# Fitting a minibinder to a Streptomyces protease

The binding site of the extracellular small neutral protease from Streptomyces posed a mixed chemical problem. Exposed backbone groups, charged side chains and aromatic rings lay close together, so a binder had to supply hydrogen bonds and nonpolar surface within the same small space. All structures and outcomes here were computed, and nothing was tested in an assay.

Target sequence: TVTVTYDPSNAPSFQQEIANAAQIWNSSVRNVQLRAGGNADFSYYEGNDSRGSYAQTDGHGRGYIFLDYQQNQQYDSTRVTAHETGHVLGLPDHYQGPCSELMSGGGPGPSCTNPYPNAQERSRVNALWANG

Starting binder, 90 residues: RRVSPAALRRLYRELEREWRARPGGAASAAPRRPLTPEELRLLDEISEALAAEPGEPVVYSFPQPGRPPDPLALVADFLAELRRRLAPLR

Predicted starting complex, target first:
Amino acid sequence: TVTVTYDPSNAPSFQQEIANAAQIWNSSVRNVQLRAGGNADFSYYEGNDSRGSYAQTDGHGRGYIFLDYQQNQQYDSTRVTAHETGHVLGLPDHYQGPCSELMSGGGPGPSCTNPYPNAQERSRVNALWANG
Amino acid sequence: RRVSPAALRRLYRELEREWRARPGGAASAAPRRPLTPEELRLLDEISEALAAEPGEPVVYSFPQPGRPPDPLALVADFLAELRRRLAPLR
């Protein structure tokens, strides 16, 4: 099991959502675990951006997540946060995916509040992290 | 015939560089509109290809109906050109 450290301090408005997203991923996968801390592998930020929320990441624990205020008011904020965290763990977007897929993001619409990765997404993260 | 993830990733990044070099950059994109099912399928292929080999930084969006992914790659003209370049490889 590999520990990836995140810094939530630059996203004070989303502390609960970030903690929830980390707990969701930690209960969903075995080979990687998320821990809050300084000198982190990736960081959360917040603000206003016409692009919405996004992740800039190597797909293996490093980078940052930007949480857009408006999008997080329109869509379930824990789902947004967990989705972006999924990119840091190595998952691609699936624009045409259903609500049962975390990585379909907002494609199913704002009524989709599911913040959990499905079995395929969990398996893919475990495979990506099996060797560290 | 399927284009390999590595080949798709290389073509996408080459075109992205060309698009950023244009006057006005990628930000001069076509008006925002809902994406067609074909455009969404191409975006899924691109996202999969980018994720297939972790290690290089990638910007991923939160998918949203009626909003094309920002910042760069998803103007109608860019996607049309990418499709044209992919056609001989398929």
């Amino acid at each position: 099991t590999v520990t990836v450290t995140y810094d939530p301090s630059n996203a004070p408005s989303f502390q609960q959502e970030i903690a929830n997203a980390a707990q969701i991923w930690n209960s969903s996968v075995r080979n990687v675990q998320l821990r809050a801390g300084g000198n982190a592998d990736f960081s959360y930020y917040e603000g206003n951006d016409s692009r919405g929320s996004y992740a800039q990441t190597d797909g293996h624990g490093r980078g940052y997540i930007f949480l857009d205020y408006q999008q997080n008011q329109q869509y379930d904020s824990t789902r947004v946060t967990a989705h972006e965290t999924g990119h840091v763990l190595g998952l691609p977007d699936h624009y045409q995916g259903p609500c049962s897929e975390l990585m379909s993001g907002g494609g199913p619409g704002p009524s989709c509040t599911n913040p959990y990765p499905n079995a395929q997404e969990r398996s893919r993260v475990n495979a990506l992290w099996a060797n560290g | 015939r399927r284009v390999s993830p590595a080949a798709l990733r290389r073509l996408y990044r080459e075109l992205e560089r060309e698009w950023r070099a244009r006057p006005g950059g990628a930000a001069s994109a076509a008006p925002r509109r809902p994406l067609t099912p074909e455009e969404l399928r191409l975006l899924d292929e691109i996202s999969e290809a980018l994720a297939a080999e972790p290690g290089e930084p990638v910007v991923y969006s939160f998918p949203q109906p009626g909003r094309p992914p920002d910042p760069l790659a998803l103007v109608a003209d860019f996607l049309a050109e990418l499709r044209r370049r992919l056609a001989p490889l398929r």

The binder's second helix lay against the target loop from Pro92 to Gln96. A short binder strand paired with the target's backbone around Ala55 and Thr57, and the following loop placed binder Phe62 and Pro63 beside target His83. Each step made one or more replacements in the working design, the best binder so far, and was judged against it.

## The strand and its neighboring loops

Step 1 combined Glu56His, Tyr60Ile and Ser61Arg, and the predicted binding verdict was unfavorable. Binder position 56 made little contact either way. Ile60 kept the strand's hydrogen bond to target Ala55 and its packing on His87, but no longer reached Thr57. Arg61 formed a salt bridge with target Asp49, yet approached the like-charged Arg51 and lost the backbone bond to His83. The new ion pair apparently did not repay these losses, and the starting binder was kept.

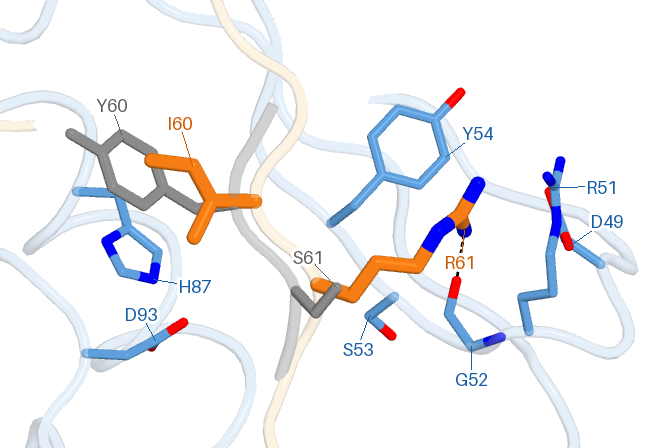
Ser61Arg and Tyr60Ile near target Asp49, Arg51, Tyr54 and His87, with old side chains gray, new ones orange and target residues blue. Only one of the repeated predictions is pictured each time, with dashes for its possible hydrogen bonds; the text counts only contacts that most of the models share.

Step 2 made Asp70Phe, which in silico raised affinity for the target. In the binder's loop, aspartate had packed only on target Arg51, whereas phenylalanine covered Tyr54 as well. A ring can lie against both an arginine and another aromatic, which probably suited this patch. Nearby, binder Gln64 gained a hydrogen bond to target Gln74, and binder Arg67 engaged target Ser50 and Arg51. Phe70 entered the working design.

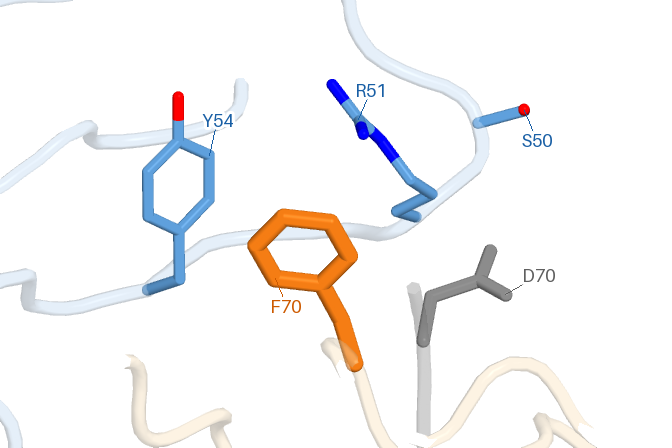
Asp70Phe beside target Ser50, Arg51 and Tyr54.

## The helix and the loops around the strand

Step 3 applied Leu40Phe and Glu56Trp, a pair predicted to be highly detrimental to binding. On the helix, Phe40 met the same target residues as leucine had, Tyr95 and Gln96, while Trp56 only grazed the target. Binder Asp44 lost its bond to the target's Gln96 backbone, and binder Phe70 left target Tyr54. The larger rings found no new partners, although the contacts hardly explained so large a drop. Neither was retained.

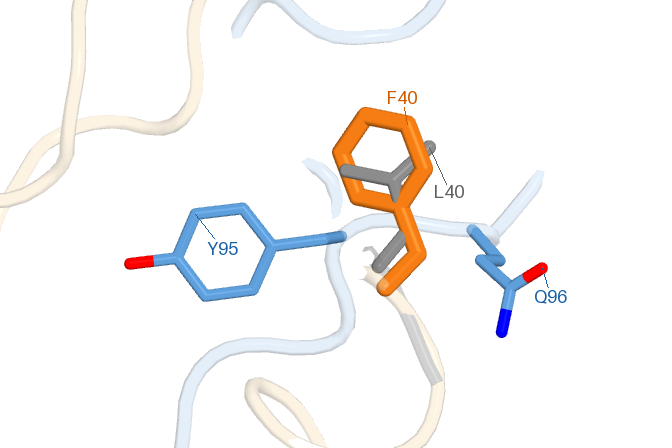
Leu40Phe next to target Tyr95 and Gln96.

Step 4 introduced Glu48Asp, Pro63Thr and Pro69Ala, and the model estimated that binding diminished sharply. The shorter Asp48 lost the salt bridge to target Arg124, and Ala69 lost contact with target Tyr95. Pro63 had nestled among the target's His83, Asp93, Tyr95, Ser104 and Gly105, whereas threonine met Gln71 and Tyr75 instead, and the whole pose shifted. Prolines restrict backbone motion, so removing two may have loosened the loop, but their share of the loss was not isolated. The set was dropped.

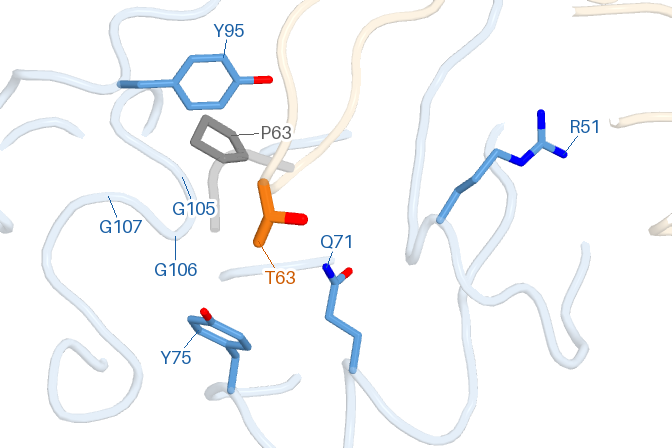
Pro63Thr among target Gln71, Tyr75, Tyr95 and Gly105 to Gly107.

Step 5 tried Phe70Tyr, with which the modelled complex seemed about as tightly bound. Both rings packed on target Arg51 and Tyr54, and the added hydroxyl found no hydrogen-bond partner there. This suggested that the ring itself was what the patch rewarded. Phenylalanine stayed.

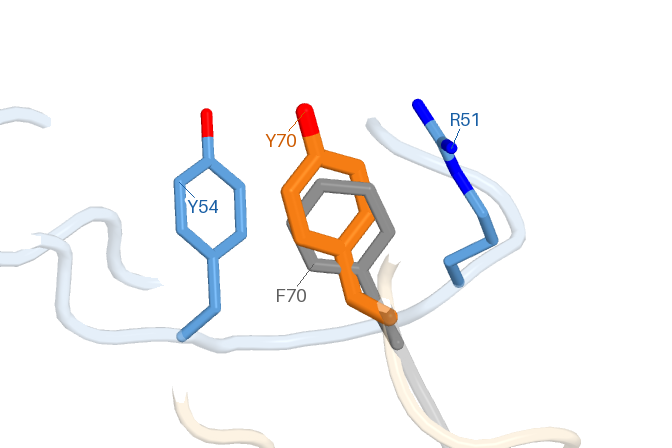
Phe70Tyr against target Arg51 and Tyr54.

Step 6 brought together Leu40Tyr, Ala51Tyr and Ser61Asn, and predicted binding was far weaker than for the working design. Tyr40 kept leucine's partners. Tyr51 spread from target Pro92 onto Gly59, Gly90 and Leu91, and bonded to the His87 backbone. Asn61, however, merely packed on target Tyr54, where serine had bonded through its backbone to His83 and His87 and also to Tyr95. Added contacts in one place may thus have come at the expense of the strand's fit. All three were set aside.

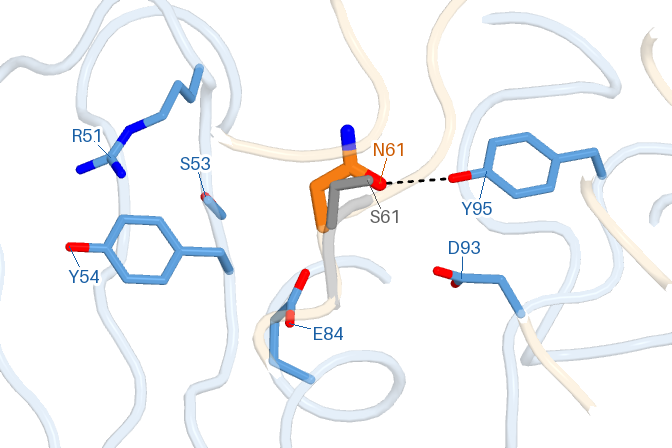
Ser61Asn near target Tyr54, Glu84, Asp93 and Tyr95.

Step 7 tested Glu48Leu alone, and the computed verdict on binding was unfavorable. From the binder's helix, glutamate had formed a salt bridge with target Arg124, while leucine only brushed that residue and Pro92. A branched hydrocarbon probably offered too little packing at this polar edge to replace the charge pair. Glu48 remained.

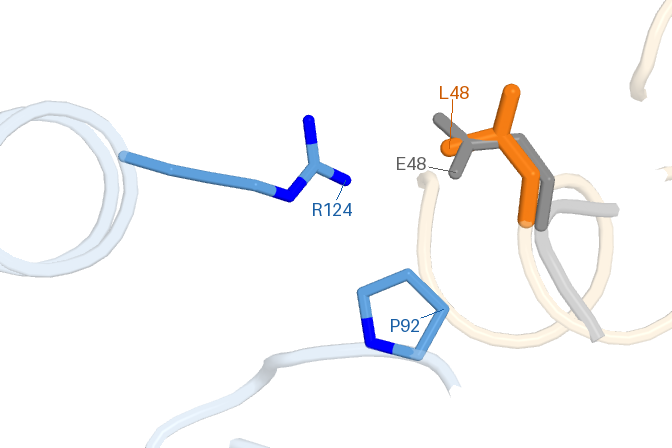
Glu48Leu facing target Pro92 and Arg124.

Step 8 made Ala51Asp, Glu56Val and Ser61Asn, which in silico lowered affinity greatly. The model could not place this binder with confidence, so no new contacts could be read. Ala51 had rested on target Pro92, an unpromising neighbor for a charge, and Ser61 had bonded to the target's histidines, but these were only possible explanations. The working design was unchanged.

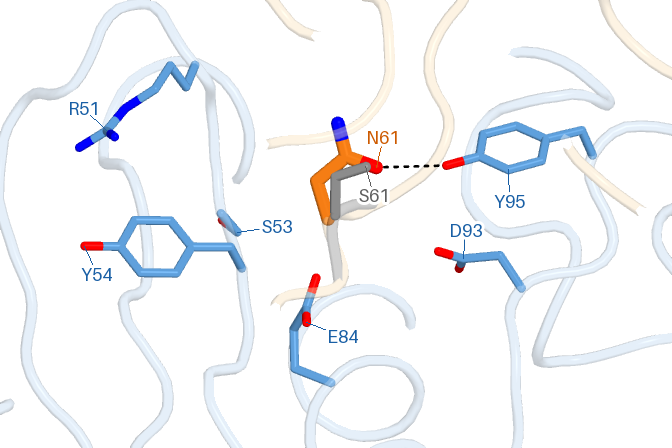
Ser61Asn with target Ser53, Tyr54, Glu84 and Tyr95.

Step 9 applied Leu40Tyr, Asp44Asn and Val58Ala, together predicted to be beneficial for binding. Tyr40 again lay on target Tyr95 and Gln96. Asn44 kept aspartate's packing on target His94 and Tyr95 and its bond to the Tyr95 backbone, though not the one to Gln96. Ala58 preserved the strand's pairing with target Thr57, which needed only backbone atoms. Elsewhere, binder Ser61 gained a bond to target Asp93. Removing a charge from against the target's backbone may have helped, but no single replacement could be credited. All three were carried forward, including the Tyr40 that had fared poorly in different company at step 6.

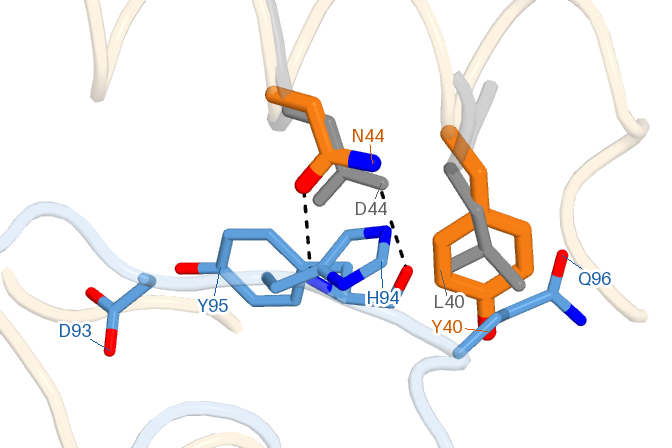
Asp44Asn and Leu40Tyr along target Asp93, His94, Tyr95 and Gln96.

## The pocket around binder position 62

Step 10 combined Ser47Ala, Val59Ala and Phe62Asn, and the model estimated that binding diminished. Ala47 lacked the hydroxyl that had bonded to the target's Asp93 backbone, and Ala59 gave up valine's packing on target Tyr54 and Gln56. Phe62 had filled a pocket lined by the target's Gln71, Tyr75, Val80, His83, Gly105 and Gly106. Asparagine bonded to target Glu84 and Gly106, but packed only on Gln71 and His83 and lost the backbone pairing with Ser53. Each replacement shed contacts, and none was kept.

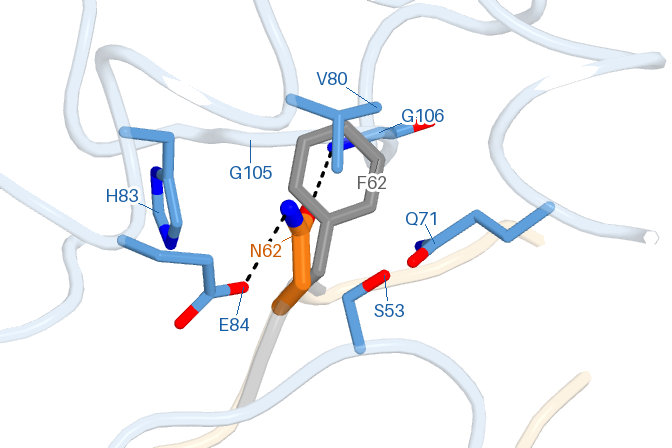
Phe62Asn among target Ser53, Gln71, Val80, His83 and Glu84.

Step 11 tried Phe62Arg alone, and the modelled complex seemed more loosely bound. Arginine still packed on target Val80, His83 and Gly105, but brought its positive charge close to target Arg79. The pairing with target Ser53 disappeared, as did binder Ser61's bonds to His83 and His87. The pocket appeared to prefer an uncharged, nonpolar occupant, and Phe62 stayed.

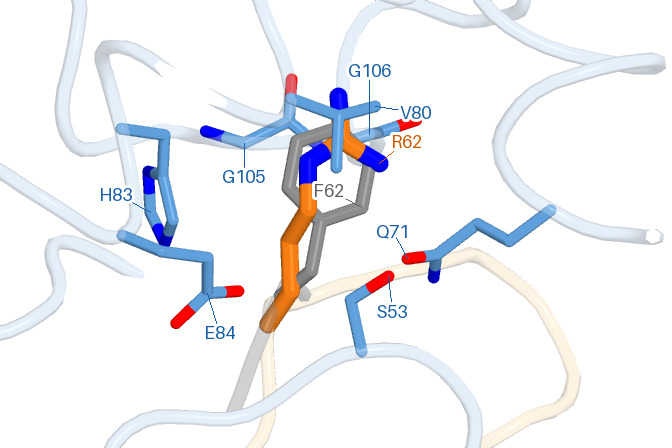
Phe62Arg near target Ser53, Val80, His83 and Gly105.

Step 12 paired Gly55Asn with Phe62Leu, and predicted binding was roughly equivalent to the working design's. Asn55 kept glycine's backbone bond to target Asp58. Leu62 retained the pairing with target Ser53 and packed on Gln71, Val80, His83 and Gly105, though it no longer reached Tyr75 or Gly106. Binder Ser61 lost its backbone bonds to the target, while binder Gln64 gained a bond to target Tyr75. Leucine seemed an adequate filling in this setting, but the pair was not adopted.

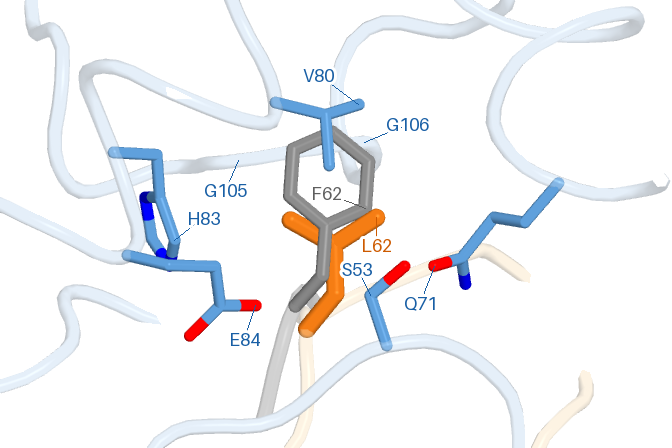
Phe62Leu beside target Gln71, Val80, His83 and Gly105.

## The helix face at target Tyr95 and the central loop

Step 13 made Leu43Tyr, for which the predicted binding verdict was unfavorable. Leucine had packed from the binder's helix onto target Tyr95, whereas tyrosine held no lasting contact with the target. Binder Gln64 also lost its bond to target Gln74. The longer, polar-tipped ring presumably fitted this spot poorly, and it was discarded.

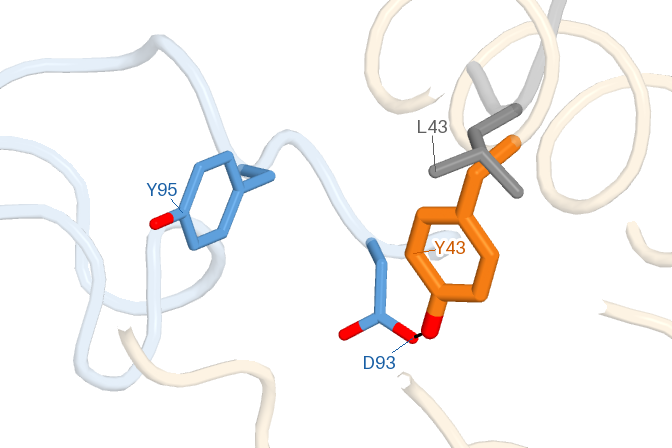
Leu43Tyr near target Asp93 and Tyr95.

Step 14 introduced Asn44Ser and Glu48Ala, which in silico left affinity essentially unaltered. Ser44 kept the bond to the target's Tyr95 backbone and added one to Gln96, while ceasing to pack on Tyr95. Ala48 still rested on target Pro92 but could not pair with Arg124. That salt bridge was therefore dispensable here, perhaps because alanine fitted better than leucine had, or because Ser44 compensated. The working design stood.

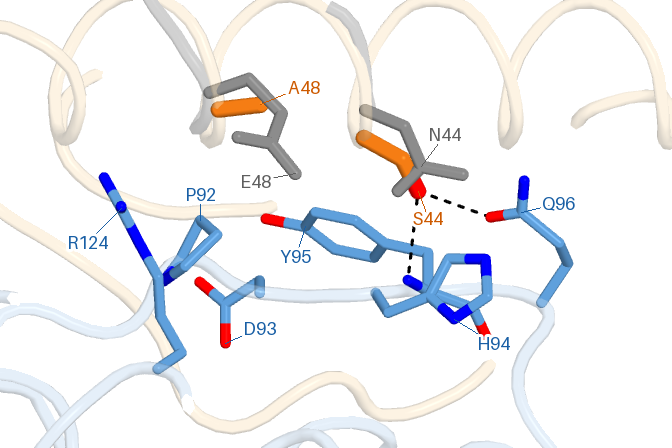
Asn44Ser and Glu48Ala with target Pro92, His94, Tyr95, Gln96 and Arg124.

Step 15 applied Leu43Phe, Pro65Thr and Arg67Ala, predicted as a group to be detrimental to binding. Phe43 stayed on target Tyr95, and Thr65 exchanged proline's packing on target Gly107 for hydrogen bonds to Gly106 and Gly107. Ala67 lost all of arginine's contacts with target Ser50, Arg51 and Gly52, and binder Phe70 slipped off target Tyr54. The new bonds may not have offset this weaker hold on the target's loop. The set was rejected.

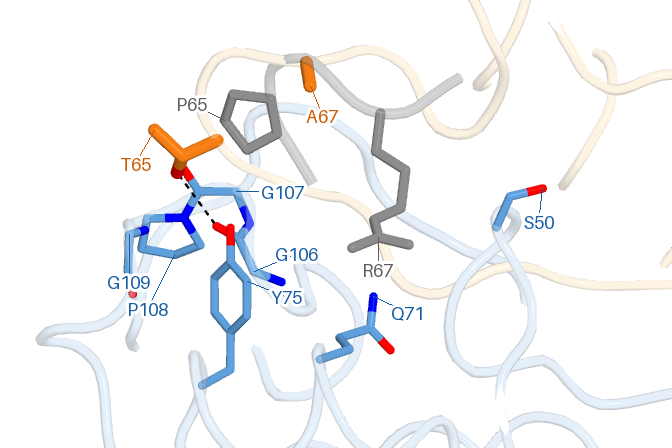
Pro65Thr and Arg67Ala near target Ser50, Gln71, Gly106 and Gly107.

Step 16 made Leu11Ala and Leu43Ala, and the model estimated that binding was boosted. Position 11, in the binder's first helix, had no sustained target contact before or after. Ala43 still packed on target Tyr95. Binder Phe62 added contacts with target Gln71 and Arg79, and binder Arg67 formed a salt bridge with target Asp68, although binder Ser61 lost its bonds to Asp93 and Tyr95. A smaller residue at 43 may have let the binder settle differently, but an indirect effect of Ala11 could not be excluded. Both joined the working design.

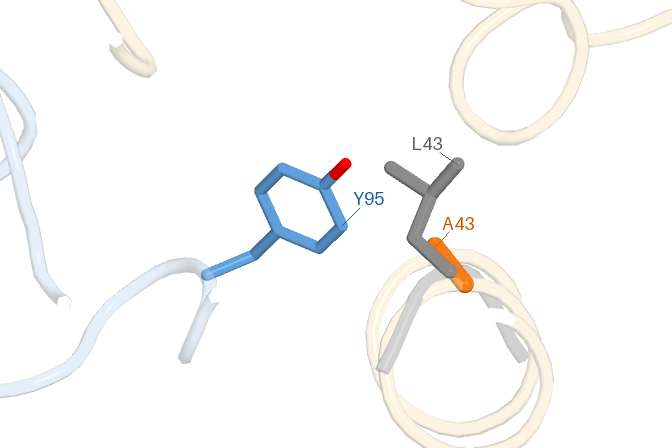
Leu43Ala against target Tyr95.

Step 17 combined Tyr40Phe and Phe62Leu, and the modelled complex seemed much more loosely bound. Phe40 kept tyrosine's packing on target Tyr95 and Gln96. Leu62 lost packing on target Tyr75, Arg79 and Gly106, along with backbone bonds to Gln71 and Glu84. Since leucine had been tolerated at step 12, either the pocket had come to depend more on the ring, or the missing hydroxyl at 40 mattered in a way the contacts did not show. Neither replacement was kept.

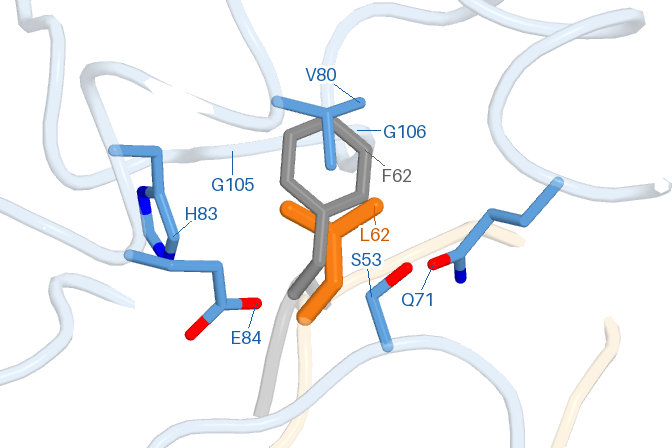
Phe62Leu among target Ser53, Gln71, Val80, Glu84 and Gly106.

## The whole interface

The best design overall came from step 16 and carried Leu11Ala, Leu40Tyr, Leu43Ala, Asp44Asn, Val58Ala and Asp70Phe. It was predicted to bind far better than the starting binder, with a confidently modelled interface.

Final binder: RRVSPAALRRAYRELEREWRARPGGAASAAPRRPLTPEEYRLANEISEALAAEPGEPAVYSFPQPGRPPFPLALVADFLAELRRRLAPLR

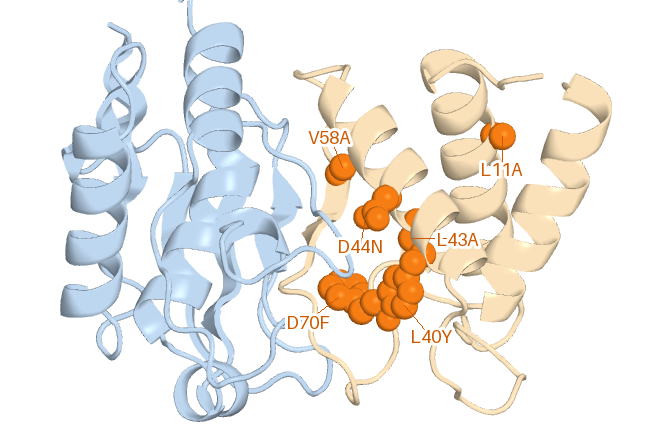
The final complex, with the target pale blue, the binder pale orange and side chains differing from the start as orange spheres.

The predictions favored a binder whose strand paired with the target's backbone and whose loop filled the pocket beside target His83 with Phe62, flanked by Ser61 and Pro63. They also favored an aromatic ring at binder position 70, either phenylalanine or tyrosine, over target Arg51 and Tyr54. Binder Val59, Tyr60 and Arg67 supported this arrangement, though they were only ever replaced in groups.

Along the target's Pro92 to Gln96 loop, the favored helix offered Tyr40, a small residue at 43, neutral hydrogen-bonding side chains at 44 and 47, and Ala51, all on evidence from combined replacements. Glu48 paired with target Arg124, although alanine was tolerated alongside Ser44.

The clearest choices to avoid were arginine at binder position 62, tyrosine at 43 and leucine at 48, each predicted to weaken binding on its own. Larger residues at 51 or 61, phenylalanine at 40 and the loss of loop prolines also warranted caution, having appeared only in combinations that were predicted to bind less well.